# Designing a Minibinder against the Urease Accessory Protein UreE

The target was UreE from Kocuria, an accessory protein that binds nickel and helps supply it to the enzyme urease. The binder was a minibinder of 78 residues. Every structure and every outcome here was computed, not measured, and whether any of these designs binds in reality is unknown.

Target sequence: MIVEQVIGNLADLPRAERESLHVEKVVLPSADLVKRFQRVTTDHGRTLGLRLRSPQGREGDLADGDILFRDESGLVAVSVEATDVLVIAPRSVTEMGVTAHALGNRHLQAQFFDASSEYDAEVMVVQFDHTVTDYLDSQQVPYRRQARVLPVPFRHAEHTH

Starting design: SSEIEIKTKNGDFVKYIFENGKPSEIVFTDDGKTYIAKVKVDDNGNFIEAEIKEASQKDYYPVPTDILQAALDEILAQ

Here is the predicted structure of the unmutated complex.
């Protein structure tokens, strides 16, 4: 079976419908959300091919709760694994600049958020790495490690050395 | 190396890039995006493994050969 389009999202279903339906999960790491051509396995052991096309002409990667199809057993939907991240909250613009430059020189992908975000602060978010925590500790830059489902996956857009 | 490009009425294309007389790379359009597939073929021209990426992205990922072949067949039938 090859799935070519996402047909909806669990978050868009009426609560009563969502609670009455069985949901069979395709558990994916965040890094796999960008893969438009892949084979996946559900938590019931079913194997599916994906050849994803933009639903209704819109651009987008797979997202948590995306419905791949519905059958007699219920819904089959994506469940995104939480990513182990460092939420870095430098104390000044200068400290943010120095930190981001230092981590960027290590070819680390970062996401940036402001105080209107769920983080309620100006933060830089990177994948967990012991060498990053060693650096942050040595510079006394405030951070927290946590598991999060990322709305945008980390991508490598440039060559690494 | 040599190239063979097939264009469709919809403005899509499939371009085969050959090395040593065998397909090694396929560049194609699907759903308004350009993809690059690196392939290995057997002596009969069947894909035995493949990796793919969007052209704008850096990293390749493995793709099942049956999924790639089905996509190419559908694009070329347009």
């Amino acid at each position: 079976m090859i799935v070519e389009q996402v047909i909806g999202n669990l978050a868009d279903l009426p609560r009563a419908e969502r609670e009455s339906l069985h949901v069979e999960k395709v558990v994916l790491p965040s890094a796999d959300l960008v893969k438009r051509f892949q084979r996946v396995t559900t938590d019931h052991g079913r194997t599916l091919g994906l050849r994803l096309r933009s639903p209704q002409g819109r651009e987008g990667d797979l997202a948590d709760g995306d419905i791949l199809f519905r059958d007699e057993s219920g819904l089959v939907a994506v469940s995104v694994e939480a990513t182990d991240v460092l939420v870095i909250a430098p104390r000044s613009v200068t400290e943010m600049g120095v930190t981001a430059h230092a981590l960027g020189n290590r070819h680390l992908q970062a996401q940036f958020f402001d105080a209107s975000s769920e983080y309620d602060a100006e933060v830089m978010v990177v994948q967990f790495d012991h060498t990053v925590t060693d650096y942050l500790d040595s510079q006394q830059v405030p951070y927290r490690r946590q598991a999060r489902v990322l709305p945008v996956p980390f991508r490598h857009a440039e060559h690494t050395h | 190396s040599s190239e063979i490009e097939i264009k469709t009425k919809n403005g899509d294309f499939v371009k085969y890039i050959f090395e040593n007389g065998k397909p090694s790379e396929i560049v194609f359009t699907d759903d308004g995006k350009t993809y690059i597939a690196k392939v290995k073929v057997d002596d009969n021209g069947n894909f035995i493994e493949a990796e793919i990426k969007e052209a704008s992205q850096k990293d390749y990922y493995p793709v099942p050969t049956d999924i790639l072949q089905a996509a190419l067949d559908e694009i070329l039938a347009q």

The site on the target combined strand residues F37, Q38, R39, G49, L50 and R51 with loops that included I2, E4, K35, R36, R53, R58, E59 and H156 to E158. It was rich in positive charge, with the aromatic F37 among the arginines.

In the starting model, the binder's F28, Y35, I52, Y61, V63 and I67 touched target F37. Binder D30 and E74 formed salt bridges with target R51 and R53, and D66 did so with R39. Binder K33 paired with target E59 but also lay near R36, a like charge. The starting design was the first current lead.

## K to Y at 33, D to E at 59, Y to H at 61, A to E at 70

This variant changed K to Y at position 33 (strand 4), D to E at 59 and Y to H at 61 (both loop), and A to E at 70 (helix 1). It ranked worse than the current lead, which stayed in place. Binder Y33 kept its contact with target R36 and exchanged the salt bridge for a hydrogen bond to the backbone of E59. H61 still touched K35 but lost its contact with F37 and its hydrogen bond to the backbone of R36. E70 gained contact with I2, while binder E59 held nothing steadily. The weaker grip at position 61 may have contributed, but four changes came together.

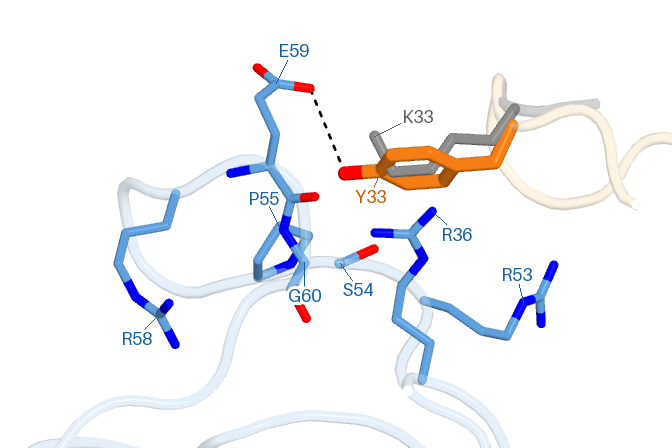
Close-up of K to Y at position 33, with the old side chain in gray, the new one in orange and target residues including R36, R58 and E59 in blue. Throughout, dashed lines are the polar contacts of just the one model drawn; the text counts only contacts that most of the models share.

## D to E at 30, K to Y at 33

Here D became E at position 30 in strand 3, and K became Y at position 33 in strand 4. Predicted binding was improved, and both substitutions were carried into the new current lead. E30 kept the salt bridges to target R51 and R53 and added closer contact with R53. Y33 touched R36 and R58, with hydrogen bonds to R36 and to the backbone of E59. Replacing a lysine beside R36 with an uncharged aromatic probably eased a repulsion, though the variant does not separate the two edits.

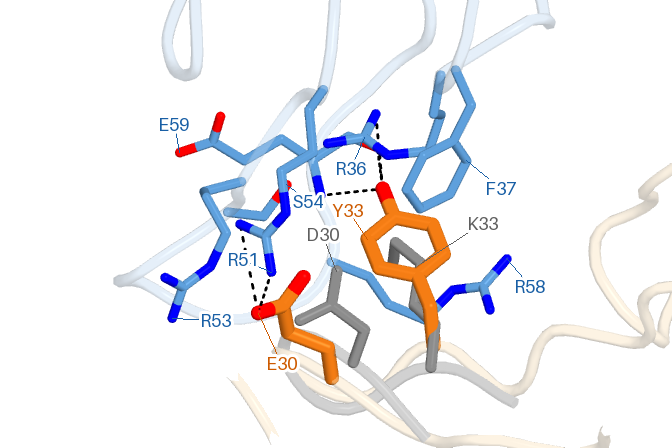
Close-up of K to Y at position 33 and D to E at position 30, with target residues R36, R51, R53, R58 and E59 among those drawn.

## P to D at 62, E to D at 74

This variant carried P to D at position 62, in a loop, and E to D at position 74, in helix 1. Predicted binding was essentially unchanged, and the current lead was kept. P62 had made only slight contact with target F37, and D62 made none that lasted. D74 kept its salt bridge with R51 but lost the one with R53. Both acids carry the same charge, which may be why so little changed.

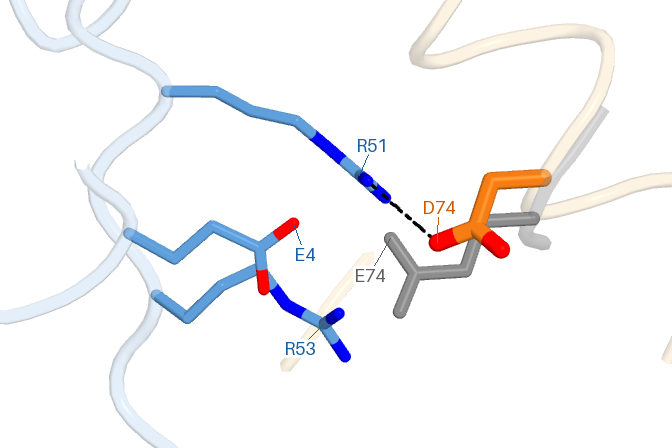
Close-up of E to D at position 74, with target residues E4, R51 and R53.

## Y to S at 33, S to H at 56, Y to F at 61, E to F at 74

Four positions changed: Y to S at 33 in strand 4, S to H at 56 and Y to F at 61 in loops, and E to F at 74 in helix 1. The calculation strongly disfavored the variant, so the lead stood. The binder shifted on the target. S33 lost every steady contact, H56 lost a backbone-to-backbone hydrogen bond with target E158, and F61 lost its hydrogen bonds to the backbone of R36 and F37. F74 touched R53 but, having no charge, could form no salt bridge with R51 or R53. The separate costs cannot be told apart.

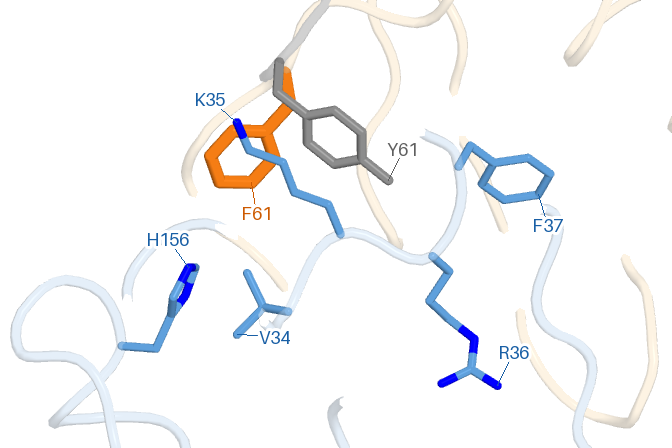
Close-up of Y to F at position 61, with target residues V34, K35, R36, F37 and H156.

## E to K at 30, Y to R at 61

With E changed to K at position 30 in strand 3 and Y to R at position 61 in a loop, predicted affinity was far lower, and the lead did not change. The model gave no dependable placement, so new contacts cannot be read. In the lead, E30 bridged target R51 and R53, while Y61 touched K35 and hydrogen-bonded to the backbone of R36 and F37. Both edits brought positive charge to a positive region, so repulsion is a likely factor.

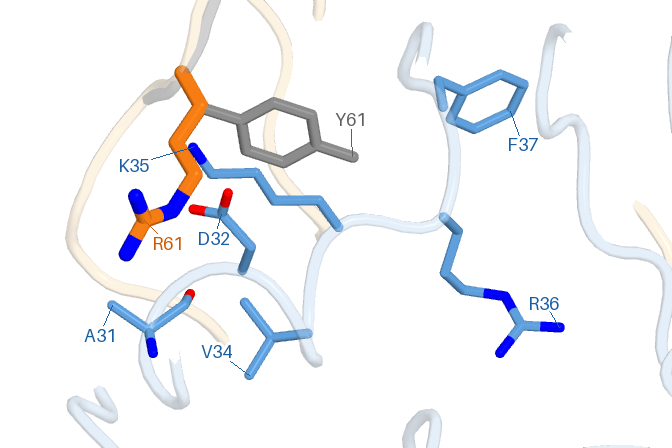
Close-up of Y to R at position 61, with the variant laid onto the earlier design's pose and target residues K35, R36 and F37 among those drawn.

## F to V at 28, E to K at 54, S to T at 56, Y to F at 61

This variant combined F to V at position 28 (strand 3), E to K at 54 (strand 5), and S to T at 56 and Y to F at 61 (both loop). It ranked far worse and was set aside. Again the binder's placement could not be trusted. The lead had contact between F28 and target F37, a salt bridge from E54 to R58, and the hydrogen bonds of Y61. Reversing the charge at 54 would plausibly turn attraction into repulsion, but the blame cannot be divided.

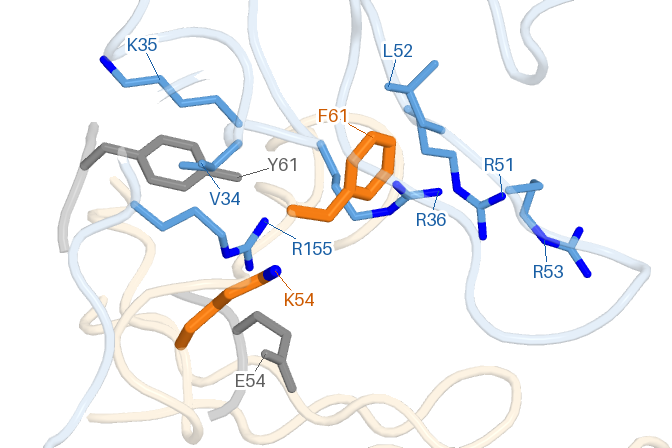
Close-up of Y to F at position 61 and E to K at position 54, with the variant laid onto the earlier design's pose and target residues K35, R36 and R155 among those drawn.

## D to F at 31, K to F at 58

D became F at position 31 and K became F at position 58, both in loops. The pair was predicted to impair binding severely, and the lead remained. D31 had formed a salt bridge with target R53 and a hydrogen bond to the backbone of S54; F31 merely touched R53. Nearby, E30 lost its salt bridge and contact with R53, and E74 lost its bridge there too. F58 gained contact with H159. Loss of the acid at 31 fits the result, although position 58 changed as well.

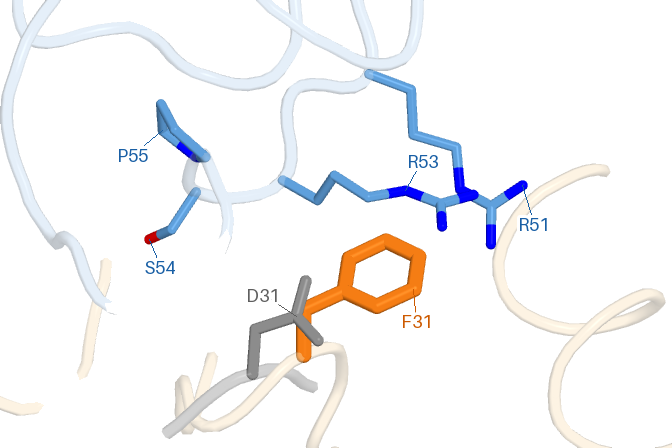
Close-up of D to F at position 31, with target residues R51, R53, S54 and P55.

## Y to R at 33, Y to Q at 35, E to Q at 54, Y to F at 61

The changes were Y to R at 33 and Y to Q at 35 in strand 4, E to Q at 54 in strand 5, and Y to F at 61 in a loop. The variant ranked far worse than the lead, which was retained. No reliable pose emerged. The lead's Y33 and Y35 both touched and hydrogen-bonded to target R36, and Y35 also touched F37. An arginine at 33 would probably sit poorly beside R36, but this is one change of four.

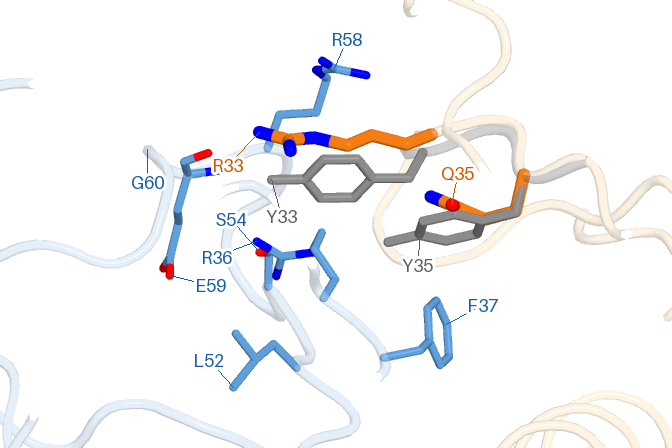
Close-up of Y to R at position 33 and Y to Q at position 35, with the variant laid onto the earlier design's pose and target residues R36, F37, R58 and E59 among those drawn.

## D to N at 12, P to D at 62, A to Y at 70, E to D at 74

This variant carried D to N at position 12 (strand 2), P to D at 62 (loop), and A to Y at 70 and E to D at 74 (both helix 1). It was favored by the calculation, and all four substitutions entered the new current lead. Y70 touched target I2 and R51 and hydrogen-bonded to E4, where A70 had scarcely met I2. D74 kept salt bridges with R51 and R53. The pair at 62 and 74 had earlier left the prediction unchanged, and position 12 had no steady contact before or after. The larger, polar aromatic at 70 is therefore the likeliest source of the gain, though it was not tested alone.

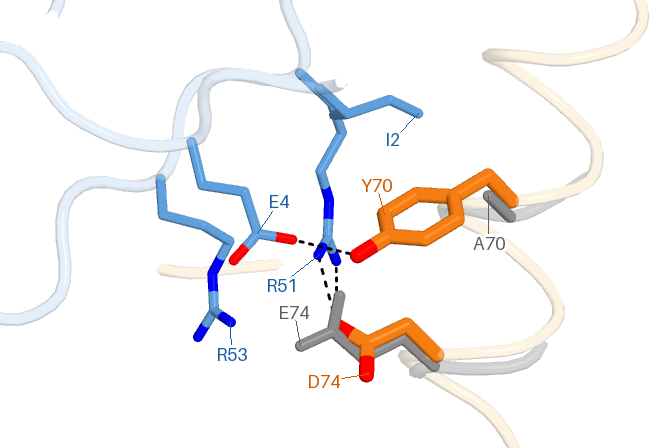
Close-up of E to D at position 74 and A to Y at position 70, with target residues I2, E4, R51 and R53.

## F to T at 28, Y to R at 61

F was replaced by T at position 28 in strand 3, and Y by R at position 61 in a loop. Predicted binding was greatly reduced, and the lead stayed as it was. The model could not place the variant with confidence. T28 is smaller and more polar than the phenylalanine that had touched target F37, which may have weakened that contact. R61 also replaced a tyrosine that hydrogen-bonded to the backbone of R36 and F37.

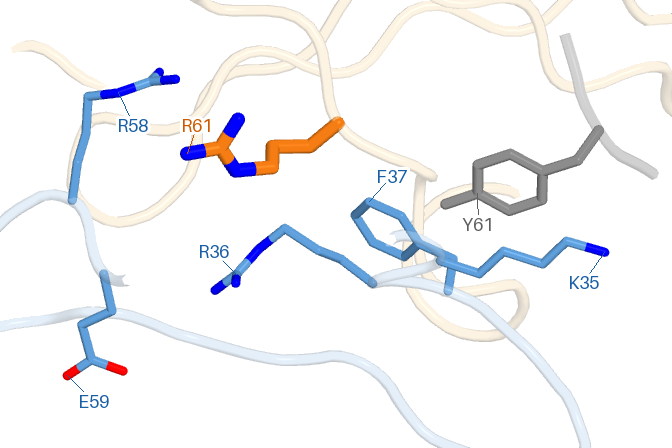
Close-up of Y to R at position 61, with the variant laid onto the earlier design's pose and target residues K35, R36 and F37 among those drawn.

## E to L at 30, E to Q at 54, K to R at 58, Y to W at 61

This set comprised E to L at 30 (strand 3), E to Q at 54 (strand 5), and K to R at 58 and Y to W at 61 (both loop). Predicted affinity dropped by a wide margin, so nothing was carried forward. L30 touched target F37 and R51 but lost both salt bridges, and Q54 lost its bridge to R58. W61 kept contact with K35 and one hydrogen bond, to the backbone of F37. R58 gained contact with H156, and binder K53 a salt bridge with E158. These gains did not make up the difference; the loss of two acids facing arginines may explain why.

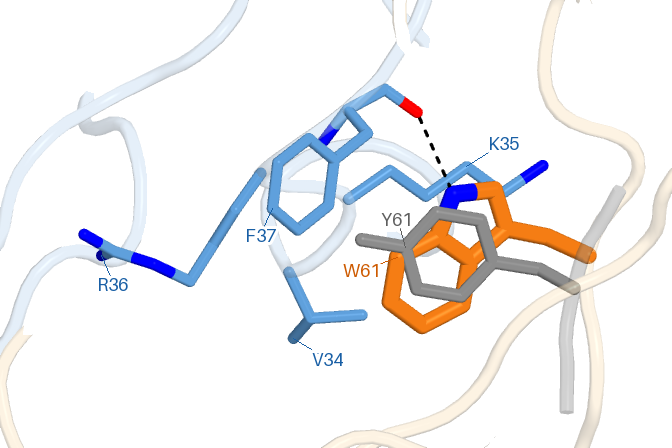
Close-up of Y to W at position 61, with target residues V34, K35, R36 and F37.

## I to V at 67, A to V at 71

Two helix 1 positions changed: I to V at 67 and A to V at 71. The variant ranked worse, and the lead held. I67 had touched target F37, Q38, R39 and G49; V67 only grazed them. V71 kept its contacts with F37 and R51, but Y35 lost its hydrogen bond to R36 and Y70 its contact with R51. The shorter side chain at 67 probably filled the space less well, though 71 may have played a part.

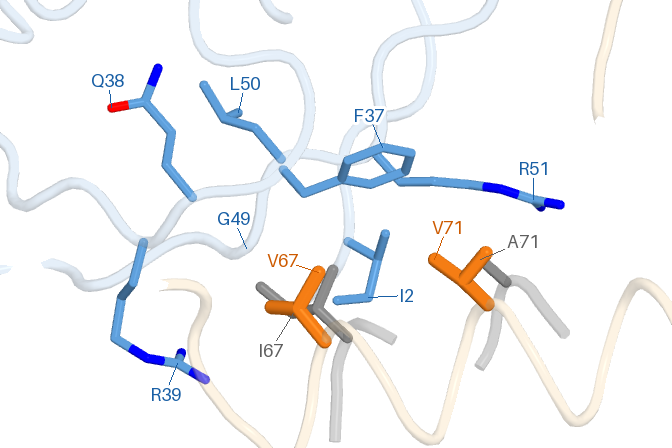
Close-up of I to V at position 67 and A to V at position 71, with target residues F37, Q38, R39 and R51 among those drawn.

## F to A at 28, E to I at 30

In strand 3, F became A at position 28 and E became I at position 30. This was strongly disfavored by the calculation and left the lead untouched. No trustworthy pose was found. Together the edits removed an aromatic that touched target F37 and an acid that bridged R51 and R53. Either loss could matter, and the variant does not say which mattered more.

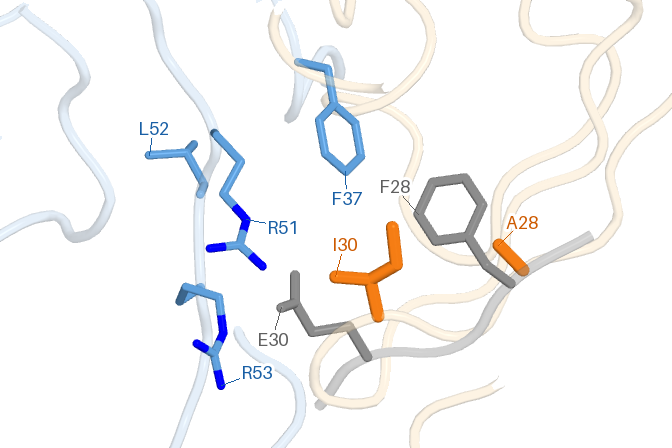
Close-up of E to I at position 30 and F to A at position 28, with the variant laid onto the earlier design's pose and target residues F37, R51, L52 and R53.

## Y to F at 33, D to A at 66

Y gave way to F at position 33 in strand 4, and D to A at position 66 in helix 1. The variant ranked far worse, and the lead was kept. Its placement was unreliable. F33 lacks the hydroxyl of Y33, whose side chain had hydrogen-bonded to the backbone of target E59, and A66 lacks the charge that had bridged R39. Lost polar contacts are a reasonable explanation, but not one that can be assigned to a single position.

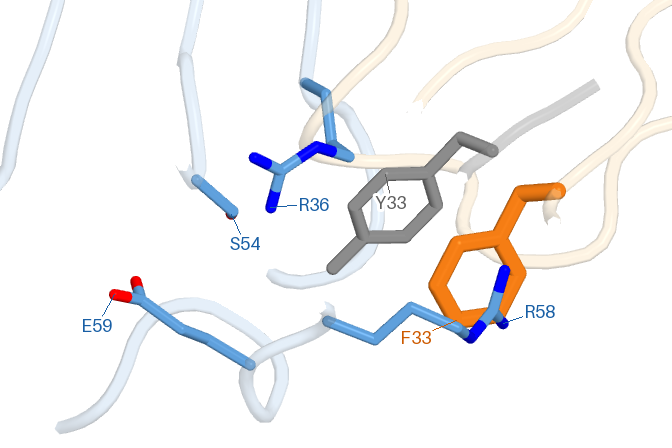
Close-up of Y to F at position 33, with the variant laid onto the earlier design's pose and target residues R36, S54, R58 and E59.

## F to W at 28, V to E at 63, P to S at 64, I to V at 75

This variant joined F to W at position 28 (strand 3), V to E at 63 and P to S at 64 (both loop), and I to V at 75 (helix 1). It was predicted to impair binding badly, and the lead went on unchanged. The model reached no confident placement. F28 and V63 had both touched target F37, P64 had touched R39, and I75 had met R51 only lightly. A charged E63 probably suits contact with F37 poorly, and W28 may be too bulky, but neither was isolated.

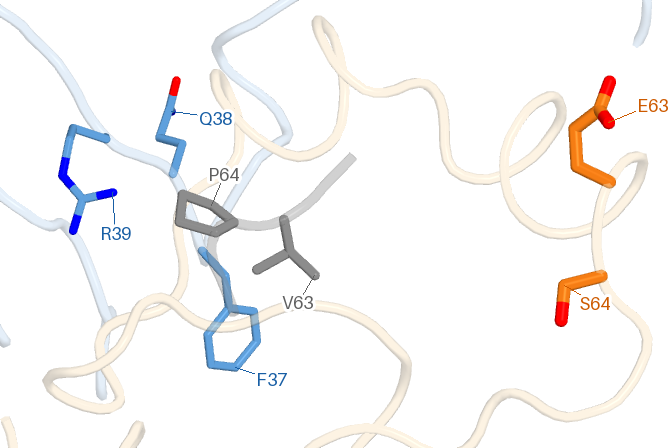
Close-up of P to S at position 64 and V to E at position 63, with the variant laid onto the earlier design's pose and target residues F37, Q38 and R39.

## E to H at 30, D to E at 66

E was changed to H at position 30 in strand 3, and D to E at position 66 in helix 1. Predicted binding was far poorer, and the lead stood. The pose was not dependable. H30 gave up the firm negative charge that had bridged target R51 and R53. E66 kept the charge that D66 had used to bridge R39 but was longer, so size may count there; the contacts cannot settle it.

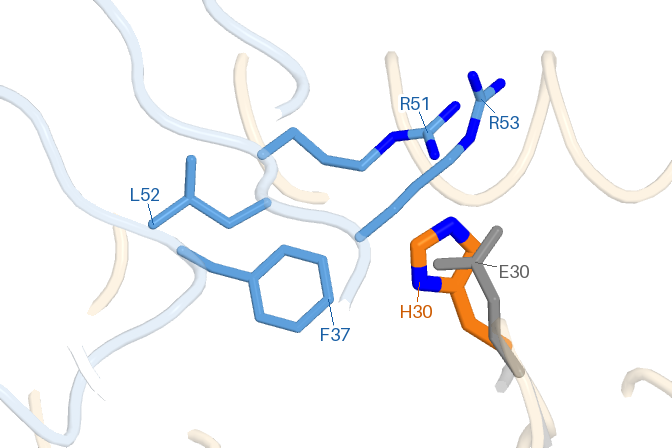
Close-up of E to H at position 30, with target residues F37, R51, L52 and R53.

## E to H at 30, Y to D at 33, K to S at 58, Y to F at 70

The edits were E to H at 30 (strand 3), Y to D at 33 (strand 4), K to S at 58 (loop) and Y to F at 70 (helix 1). The variant ranked worse than the lead, which was not replaced. H30 kept a hydrogen bond to target R51 and contact with R53, but no salt bridge. D33 lost its contacts with R36 and R58, and F70 lost the hydrogen bond to E4. S58 gained a hydrogen bond to the backbone of H156. The loss of charge pairing at 30 and of aromatic contact at 33 probably outweighed such gains.

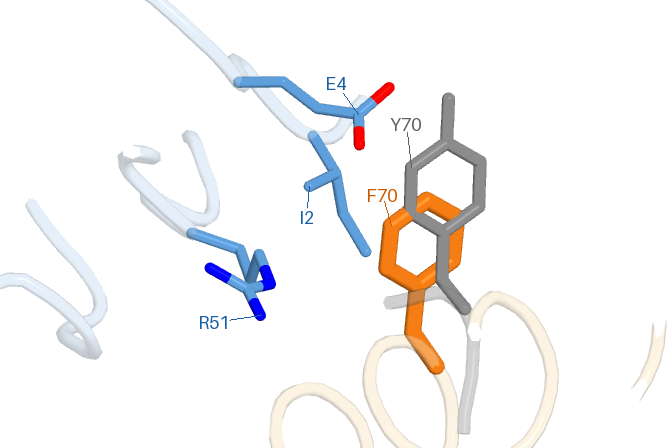
Close-up of Y to F at position 70, with target residues I2, E4 and R51.

## E to D at 30, Y to I at 33, V to A at 63, A to V at 71

This variant held E to D at 30 (strand 3), Y to I at 33 (strand 4), V to A at 63 (loop) and A to V at 71 (helix 1). Predicted affinity was lower, and the lead survived. D30 kept its salt bridge with target R51 but not with R53. I33 touched R36 without the hydrogen bond to the backbone of E59, and A63 barely met F37. E54 gained salt bridges with R36 and R155. Shorter side chains at 30 and 63 may have reached less of the target, but the edits remain entangled.

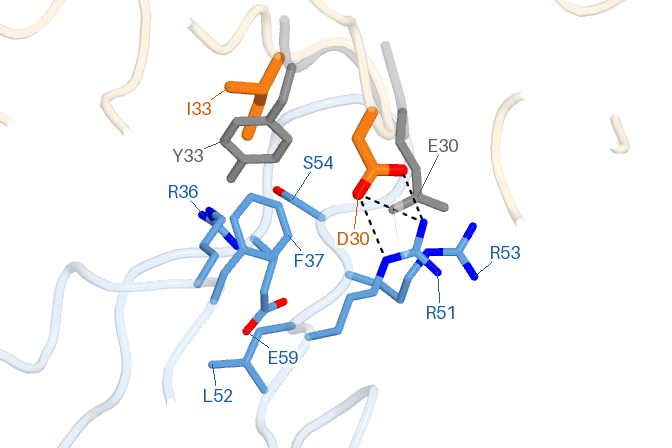
Close-up of E to D at position 30 and Y to I at position 33, with target residues R36, R51, R53 and E59 among those drawn.

## Y to F at 35, Y to M at 61

Y became F at position 35 in strand 4 and M at position 61 in a loop. The variant ranked far worse, and the lead was unchanged. The model offered no dependable pose. Y35 had hydrogen-bonded to target R36, and Y61 to the backbone of R36 and F37. Neither replacement has a hydroxyl, so lost hydrogen bonding is a plausible cause, shared between the two positions.

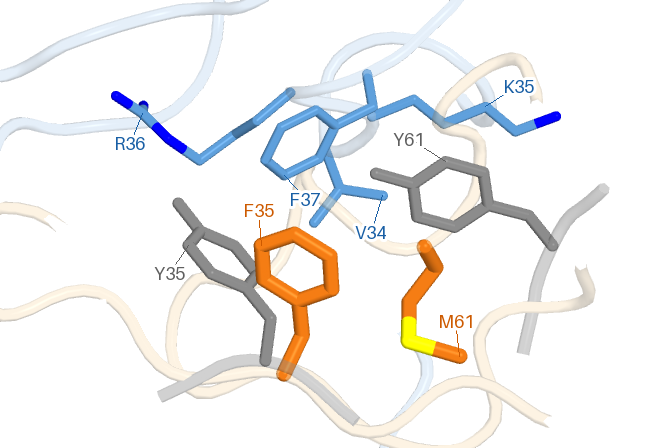
Close-up of Y to F at position 35 and Y to M at position 61, with the variant laid onto the earlier design's pose and target residues V34, K35, R36 and F37.

## The best design overall

The best design was the lead that took in Y70. It differed from the start by D to N at 12, D to E at 30, K to Y at 33, P to D at 62, A to Y at 70 and E to D at 74. It ranked far better than the start, and its computed interface was a confident one.

Final design: SSEIEIKTKNGNFVKYIFENGKPSEIVFTEDGYTYIAKVKVDDNGNFIEAEIKEASQKDYYDVPTDILQYALDDILAQ

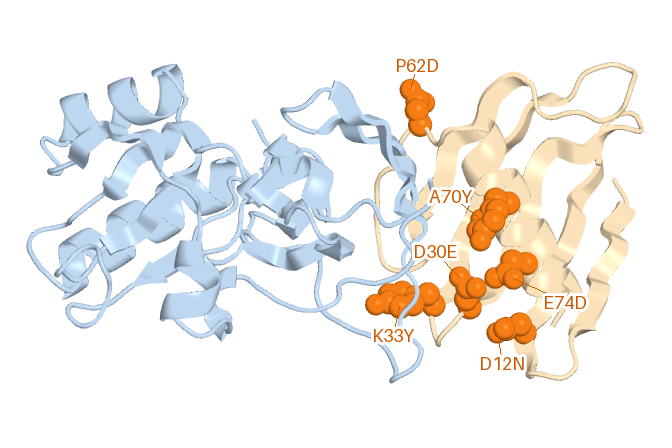
The whole final complex, with the target in pale blue, the binder in pale orange and the side chains that differ from the start as orange spheres.

## What this target wants from a binder

The predictions favored acids facing the target's arginines. At position 30, glutamate bridged R51 and R53, and every replacement tried there (K, L, I, H and D) came in a losing variant. D31 served R53, D66 served R39, and E54 served R58. At 74, aspartate and glutamate were about equally acceptable.

Around target F37, the predictions favored a close-fitting apolar surface: F28, I67 and V63, with I52 untested. V, T, A and W at 28 all appeared in variants that ranked far worse.

Tyrosine stood out where contact and hydrogen bonding were both available: Y33 and Y35 near R36, Y61 along the backbone of R36 and F37, and Y70 beside I2 and E4. No replacement at 33, 35 or 61 appeared in a variant that beat a lead already carrying tyrosine there.

What to avoid, then, is added positive charge near the arginines, loss of the acids that pair with them, and trimming or charging the side chains that meet F37. Most of these lessons rest on edits made together, so they are best held as expectations, to be tested by single substitutions and then by experiment.